# Fitting an antibody to the charged helices of a DUF4124 protein

A helical surface rich in glutamate, lysine and glutamine is already well served by water. A binder has to replace the hydrogen bonds it displaces, match the charges and find some nonpolar surface to cover. Here an antibody Fv faces that problem on a DUF4124 domain-containing protein from Gammaproteobacteria.

Target sequence: MCIRDSPLPPSTPAPTIQQKPADPEQKAIDDKVKQQVAKEEAERKQFCEETRNNLAQLKNNPRVRVDEGKGELRRLGEEERQERIAKAEKAIQENCR

Starting design: VH: QVQLQESGPGLVKPSETLSLTCTVSGFSDGGSSYHWVRQAPGKGLEWLGVINFLRLINYNTPFTSRLTISVDTSKNQFSLKLSSVTAADTAVYYCARGHFLIGEHWGQGTLVTVSS VL: EIVLTQSPDFQSVTPKEKVTITCRASQSVSSYLHWYQQKPDQSPKLLIKHASYLESGIPSRFSGSGSGTDFTLTINSLEAEDAATYYCQQSRSLPYTFGQGTKLEIK

Predicted structure:
């Protein structure tokens, strides 16, 4: 009686990174990709740090004042403050895991 | 494909208010900040202030009493007003856009001369 | 306020030579330091952001290094079109500041 249900360990080998002699053109491409990824990480890191700082300022001061073009500080209305808090929280959620 | 263009009078009398507008094509408030920078003839770059994507404004310390930055999102514009100008305020004025640095994109600059 | 001091103020350089410009911060800016090139009668152009990351379209002869308070811009083989004034700029803390600039001329 043939057994039809063989265990199939799905041992799909991960794609193997080939260790060949350095190709100057391939190395240049690989380095450019690494640099672009690192650049994007640095940009995101600073964005997240600054946005979290701004969020803290908005949350910790319900009477926060802004200058909106009159040369005088004005208190941010509560609805405006909540809108900016929500925008900062969304930006953090989307960019700052 | 972001482009910025400064506009405004090139000549301002002492004690009056310098007023400039930056028009931004491709305006977005998804994390960008918008800056004013100036450069007196033969001198270096001087950061004036920023409005960020949360509409929070920060001015360079010497300008806090004279400088106003504002935005009109319906026109994709942000503006600079500098009151009580003197000859020391003669400079090329630039607007710039970036993400927590001053300028990934810059306007062409506009010379403002303060003279009688 | 963080003061950025560049060195040298001015340098006259033969084409093909290596050029090094330094920027020293009065307190740590971590890696939040950026380099701009400005040619006469032109707007500044971003070359390098976050100390070492080349902007798209900038020739690979430009490189940046450093962290904390000491930063370097290097042009490995100077070209005639590299004659310009170079500025560092920190974005670690407000107010944002520029170095005083370094002018490069071609001999």
């Amino acid at each position: 009686m043939c057994i039809r249900d063989s265990p199939l360990p799905p041992s799909t080998p991960a794609p193997t990174i080939q260790q060949k002699p350095a190709d100057p053109e391939q190395k240049a491409i690989d380095d450019k990709v690494k640099q672009q990824v690192a650049k994007e990480e640095a940009e995101r890191k600073q964005f997240c740090e600054e946005t979290r700082n701004n969020l803290a300022q908005l949350k910790n001061n319900p009477r926060v004042r802004v200058d909106e073009g009159k040369g005088e500080l004005r208190r941010l209305g509560e609805e405006e403050r909540q809108e900016r808090i929500a925008k900062a929280e969304k930006a953090i959620q989307e960019n700052c895991r | 494909q972001v482009q910025l263009q400064e506009s405004g009078p090139g000549l301002v009398k002492p004690s009056e208010t310098l007023s400039l507008t930056c028009t931004v094509s491709g305006f977005s408030d998804g994390g960008s900040s918008y800056h004013w920078v100036r450069q007196a003839p033969g001198k270096g770059l001087e950061w004036l202030g920023v409005i960020n994507f949360l509409r929070l404004i920060n001015y360079n310390t010497p300008f806090t009493s004279r400088l106003t930055i504002s935005v009109d999102t319906s026109k994709n514009q942000f503006s600079l007003k500098l009151s009580s100008v003197t000859a020391a305020d003669t400079a090329v004025y630039y607007c710039a856009r970036g993400h927590f640095l001053i300028g990934e994109h810059w306007g062409q600059g506009t010379l403002v001369t303060v003279s009688s | 306020e963080i003061v950025l001091t560049q060195s040298p103020d001015f340098q006259s350089v033969t084409p093909k030579e290596k050029v090094t410009i330094t920027c020293r911060a009065s307190q740590s800016v971590s890696s939040y330091l950026h380099w701009y090139q400005q040619k006469p009668d032109q707007s500044p152009k971003l070359l390098i952001k976050h100390a070492s990351y080349l902007e798209s379209g900038i020739p690979s002869r430009f490189s940046g290094s450093g962290s904390g308070t000491d930063f370097t811009l290097t042009i490995n083989s100077l070209e005639a079109e590299d004659a310009a004034t170079y500025y560092c700029q920190q974005s670690r803390s407000l107010p944002y500041t520029f170095g005083q600039g370094t002018k490069l001329e071609i001999k």

All structures and binding effects here are model predictions, not experimental findings. Residues are numbered sequentially along each chain, without an antibody numbering scheme. Each mutant is built from and compared with the template, the best design so far.

## 1. Heavy-chain N52I and L56P

Both edits fall in CDR-H2, where L56 rests against target N54 and N52 only grazes it. The pair is predicted to be severely damaging, and the template stays. No reliable pose emerges. Proline may distort the loop, or the asparagine may be needed to shape it.

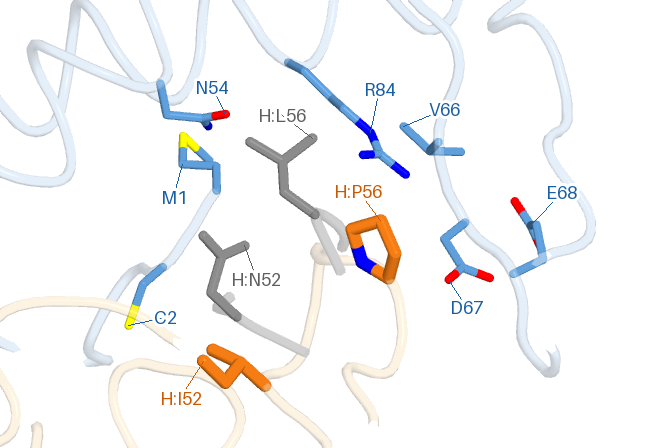
Heavy-chain N52I and L56P near target N54, D67 and R84, with old side chains gray, new ones orange and target residues blue. These views use one predicted model apiece and draw its polar contacts as dashes; the text counts only contacts that most of the models share.

## 2. Heavy-chain L54I

L54 in CDR-H2 lies against target N54, K87 and A88, and makes a backbone hydrogen bond to target R84. With isoleucine, computed binding goes down, and the edit is dropped. The new contacts are uncertain, but branching nearer the backbone may fit this spot poorly despite the unchanged size.

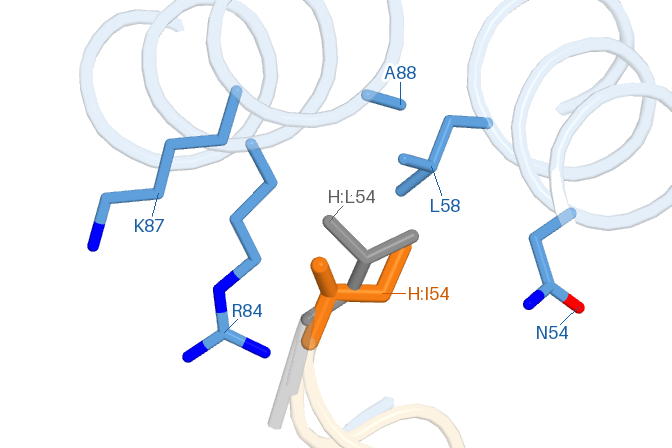
Heavy-chain L54I among target N54, L58, R84, K87 and A88.

## 3. Heavy-chain L56E and light-chain H50F

Heavy-chain L56 touches target N54, while light-chain H50 in CDR-L2 meets target A42 and E43 and hydrogen-bonds to Q46. Computed binding falls sharply, so neither edit stays. The complex cannot be modelled confidently. Burying a charge or losing histidine's polar ring could each be responsible.

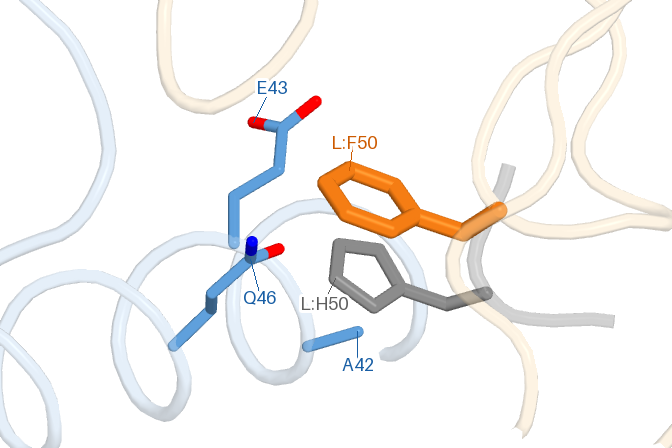
Light-chain H50F beside target A42, E43 and Q46.

## 4. Heavy-chain L54E and light-chain S91T

Heavy-chain L54 covers target N54, K87 and A88, and light-chain S91 in CDR-L3 hydrogen-bonds to target Q46 through backbone and side chain. This mutant is predicted to be strongly damaging and is discarded. Without a dependable structure the cause is open: glutamate may sacrifice nonpolar packing, or threonine's methyl may crowd target Q46.

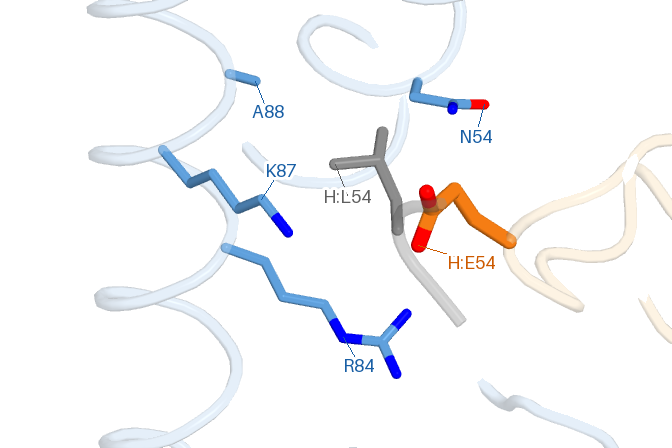
Heavy-chain L54E with target N54, R84, K87 and A88.

## 5. Light-chain H50M and S52H

In CDR-L2, H50 contacts target A42, E43 and Q46, whereas S52 has no lasting partner. Computed binding goes down, leaving the template unchanged. M50 retains only target A42, H52 makes no steady contact, and light-chain S91 loses its backbone bond to target Q46. A looser hold around that glutamine plausibly explains the decline.

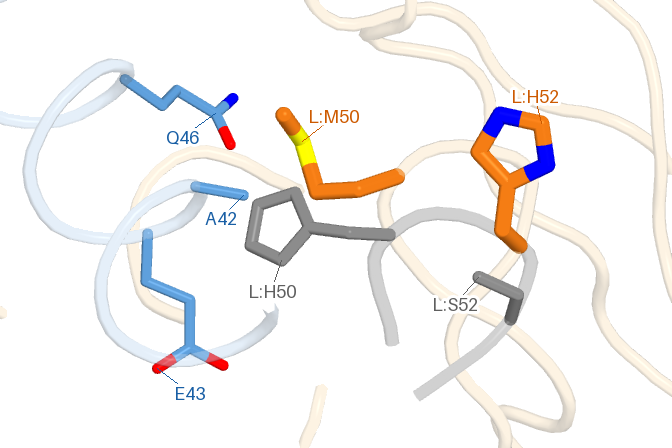
Light-chain H50M and S52H with target A42, E43 and Q46.

## 6. Light-chain Y53W

Y53 in CDR-L2 lies along target Q35, A38 and K39. Tryptophan is predicted to be very damaging and is not kept. No trustworthy pose results, though the larger ring may simply be too bulky to sit against this helix.

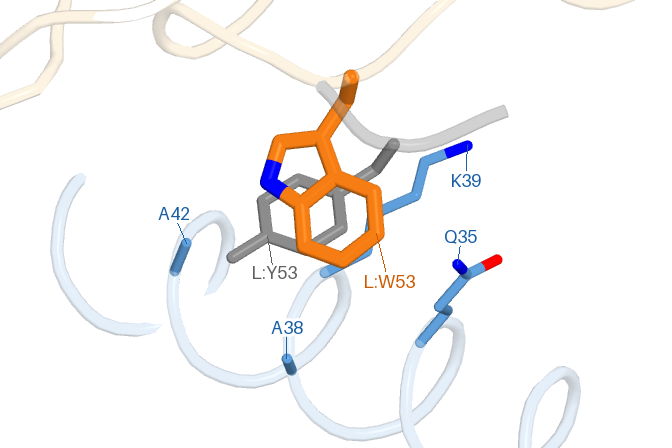
Light-chain Y53W alongside target Q35, A38, K39 and A42.

## 7. Heavy-chain F100L

F100 in CDR-H3 presses against target Q46, F47 and E50, with a backbone hydrogen bond to Q46. Computed binding goes up, and this mutant becomes the template. Leucine keeps the interactions with target Q46 and F47 but trades E50 for E43. A smaller nonpolar side chain may settle more easily onto the helix.

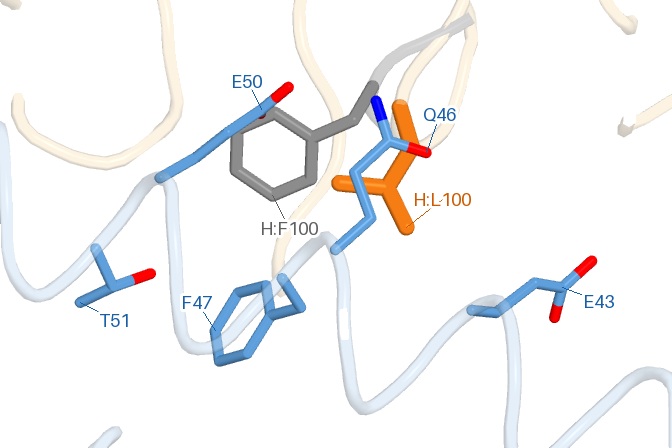
Heavy-chain F100L with target E43, Q46, F47 and E50.

## 8. Light-chain Y32S and R92N

Y32 in CDR-L1 leans on target Q46 and hydrogen-bonds to target E49, which also forms a salt bridge with R92 in CDR-L3. Computed binding drops steeply, and both edits are abandoned. The binding geometry is unresolved, but losing the ring and the positive charge together probably leaves this patch poorly held.

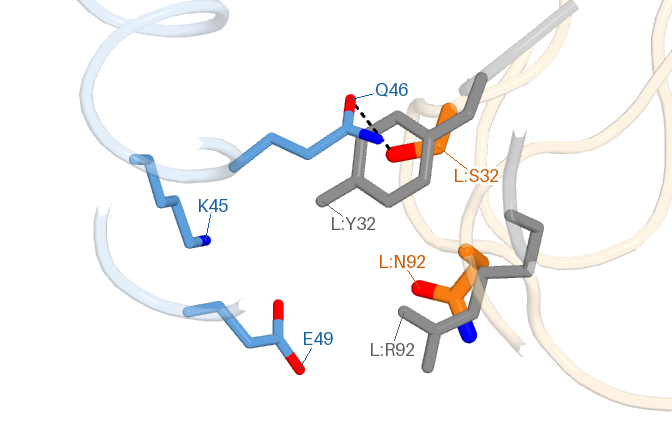
Light-chain Y32S and R92N near target K45, Q46 and E49.

## 9. Heavy-chain G30D and light-chain Y96R

Heavy-chain G30 in CDR-H1 has no stable target contact, and light-chain Y96 in CDR-L3 just brushes target E50. The pair is predicted to be advantageous, and both edits join the template. Light-chain R96 forms a salt bridge with target E50, heavy-chain D30 finds no steady partner, and heavy-chain I57 gains contact with target V66 and D67. Charge pairing is a plausible cause, although neither edit is tested alone.

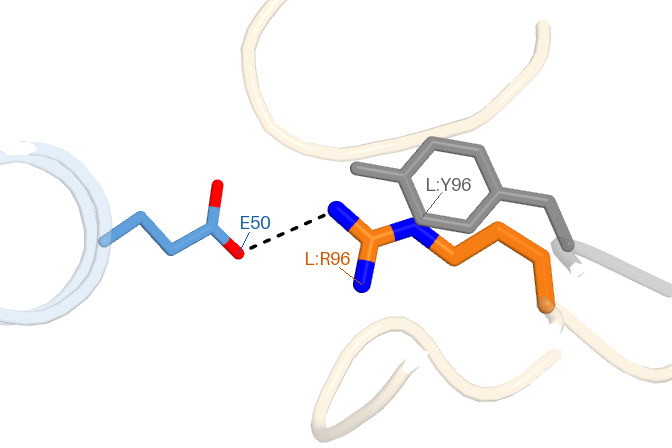
Light-chain Y96R and target E50.

## 10. Heavy-chain I57T

I57 in CDR-H2 now sits against target V66 and D67. Threonine is predicted to be tolerated, with no clear gain, so isoleucine stays. Its contacts vanish in the mutant, as does the hydrogen bond from light-chain Y32 to target E49, suggesting that these contribute little.

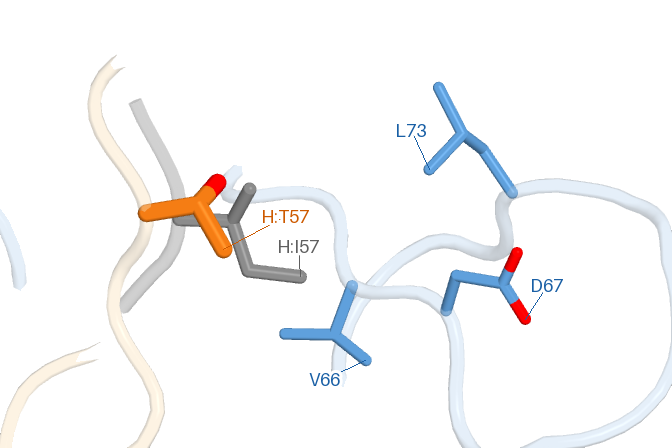
Heavy-chain I57T near target V66, D67 and L73.

## 11. Heavy-chain G31V and G98H

G31 in CDR-H1 scarcely reaches target F47, and G98 in CDR-H3 has no consistent contact. Computed binding rises, and both edits are carried forward. V31 packs against target F47, while H98 has no steady target partner. Heavy-chain L100 gains target N95 but lets go of Q46, against which light-chain H50 now packs, and heavy-chain H99 leaves target F47. Valine's cover of that aromatic ring may help, but cannot be separated from G98H and these rearrangements.

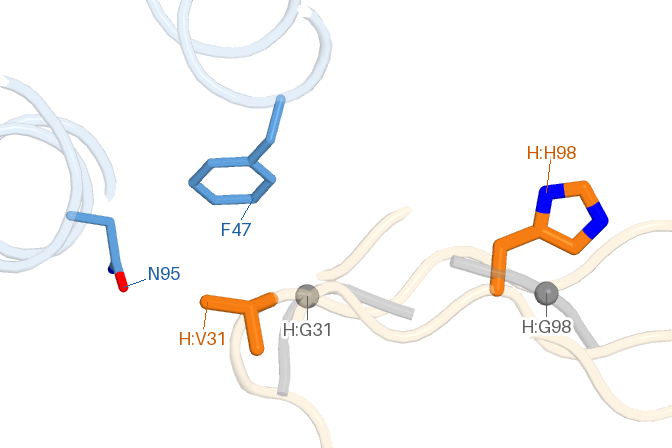
Heavy-chain G31V and G98H with target F47 and N95.

## 12. Light-chain Y53F and S91G

Y53 spans target Q35, A38, K39 and A42, while S91 hydrogen-bonds to target Q46. Computed binding is essentially unchanged, and the template stays. F53 loses only target A42, G91 keeps the backbone bond, and heavy-chain T68 gains target K70. The salt bridge from light-chain R96 to target E50, which has lapsed in the template, returns. Both hydroxyls look dispensable, unless these gains mask a cost.

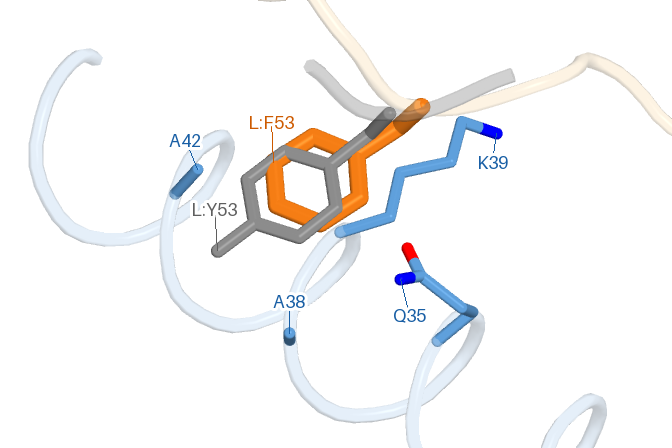
Light-chain Y53F alongside target Q35, A38, K39 and A42.

## 13. Heavy-chain N52G

N52 makes only glancing contact with target N54. Glycine is predicted to be damaging, so asparagine remains. G52 has no steady target contact, but so small a loss hardly explains the result. Asparagine may instead support the shape of CDR-H2, which would also fit mutant 1.

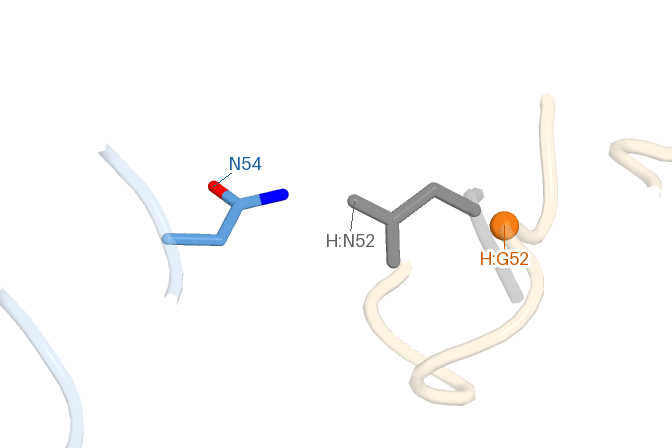
Heavy-chain N52G beside target N54.

## 14. Heavy-chain D29Q

D29 in CDR-H1 holds target K87 through a salt bridge and a backbone hydrogen bond. Computed binding holds level with glutamine, which is not adopted. Q29 hardly touches the lysine, so the original ion pair may gain little over solvation by water.

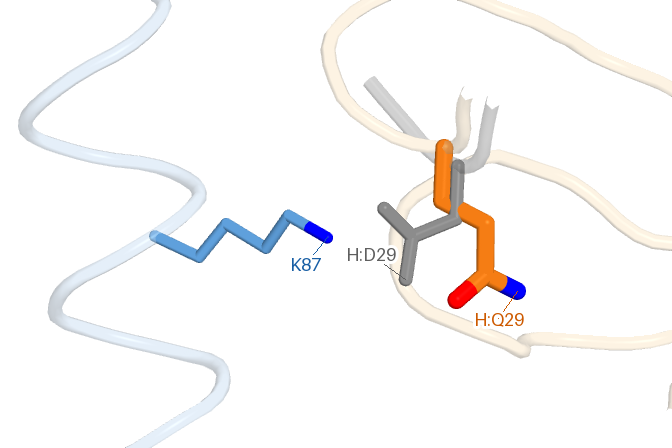
Heavy-chain D29Q and target K87.

## 15. Light-chain Y32F

Y32 rests on target Q46 and E49 and hydrogen-bonds to the latter. Removing its hydroxyl is predicted to be tolerated, and the template keeps tyrosine. F32 contacts target K45, Q46 and E49 without that bond. Read with mutant 8, this suggests that the ring matters more than the hydroxyl.

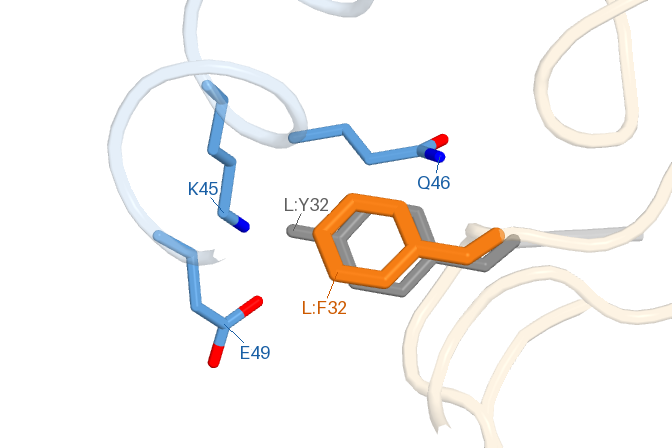
Light-chain Y32F with target K45, Q46 and E49.

## What this target wants from a binder

The best design comes from mutant 11 and carries heavy-chain G30D, G31V, G98H and F100L plus light-chain Y96R. Its interface is confidently modelled, and its computed binding is far better than the starting design's.

Final design: VH: QVQLQESGPGLVKPSETLSLTCTVSGFSDDVSSYHWVRQAPGKGLEWLGVINFLRLINYNTPFTSRLTISVDTSKNQFSLKLSSVTAADTAVYYCARHHLLIGEHWGQGTLVTVSS VL: EIVLTQSPDFQSVTPKEKVTITCRASQSVSSYLHWYQQKPDQSPKLLIKHASYLESGIPSRFSGSGSGTDFTLTINSLEAEDAATYYCQQSRSLPRTFGQGTKLEIK

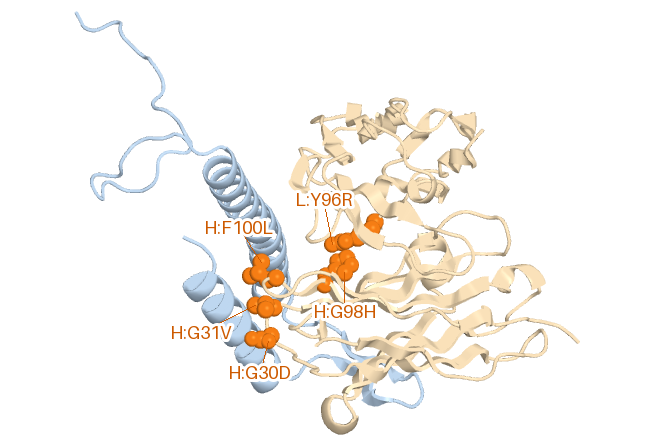
The final complex, with the target pale blue, the binder pale orange and side chains that differ from the start as orange spheres.

On the heavy chain, the predictions favor well-shaped nonpolar side chains. V31, F53 and L100 gather around target F47, with leucine preferred to phenylalanine at heavy-chain 100. Leucine at heavy-chain 54 suits target N54, K87 and A88, and heavy-chain N52 and L56 are best retained. Heavy-chain 29 and 57 appear more forgiving.

On the light chain, they favor single aromatic rings at 32 and 53, histidine at 50 and a small residue at 91 whose backbone can reach target Q46. Arginine at light-chain 96 may help near target E50, although its salt bridge is absent from the final model.

The predictions argue against isoleucine at heavy-chain 54, glycine at heavy-chain 52 and tryptophan at light-chain 53. Paired edits add more tentative warnings against putting glutamate or proline in place of the CDR-H2 leucines, replacing light-chain H50, or removing light-chain Y32 and R92 together.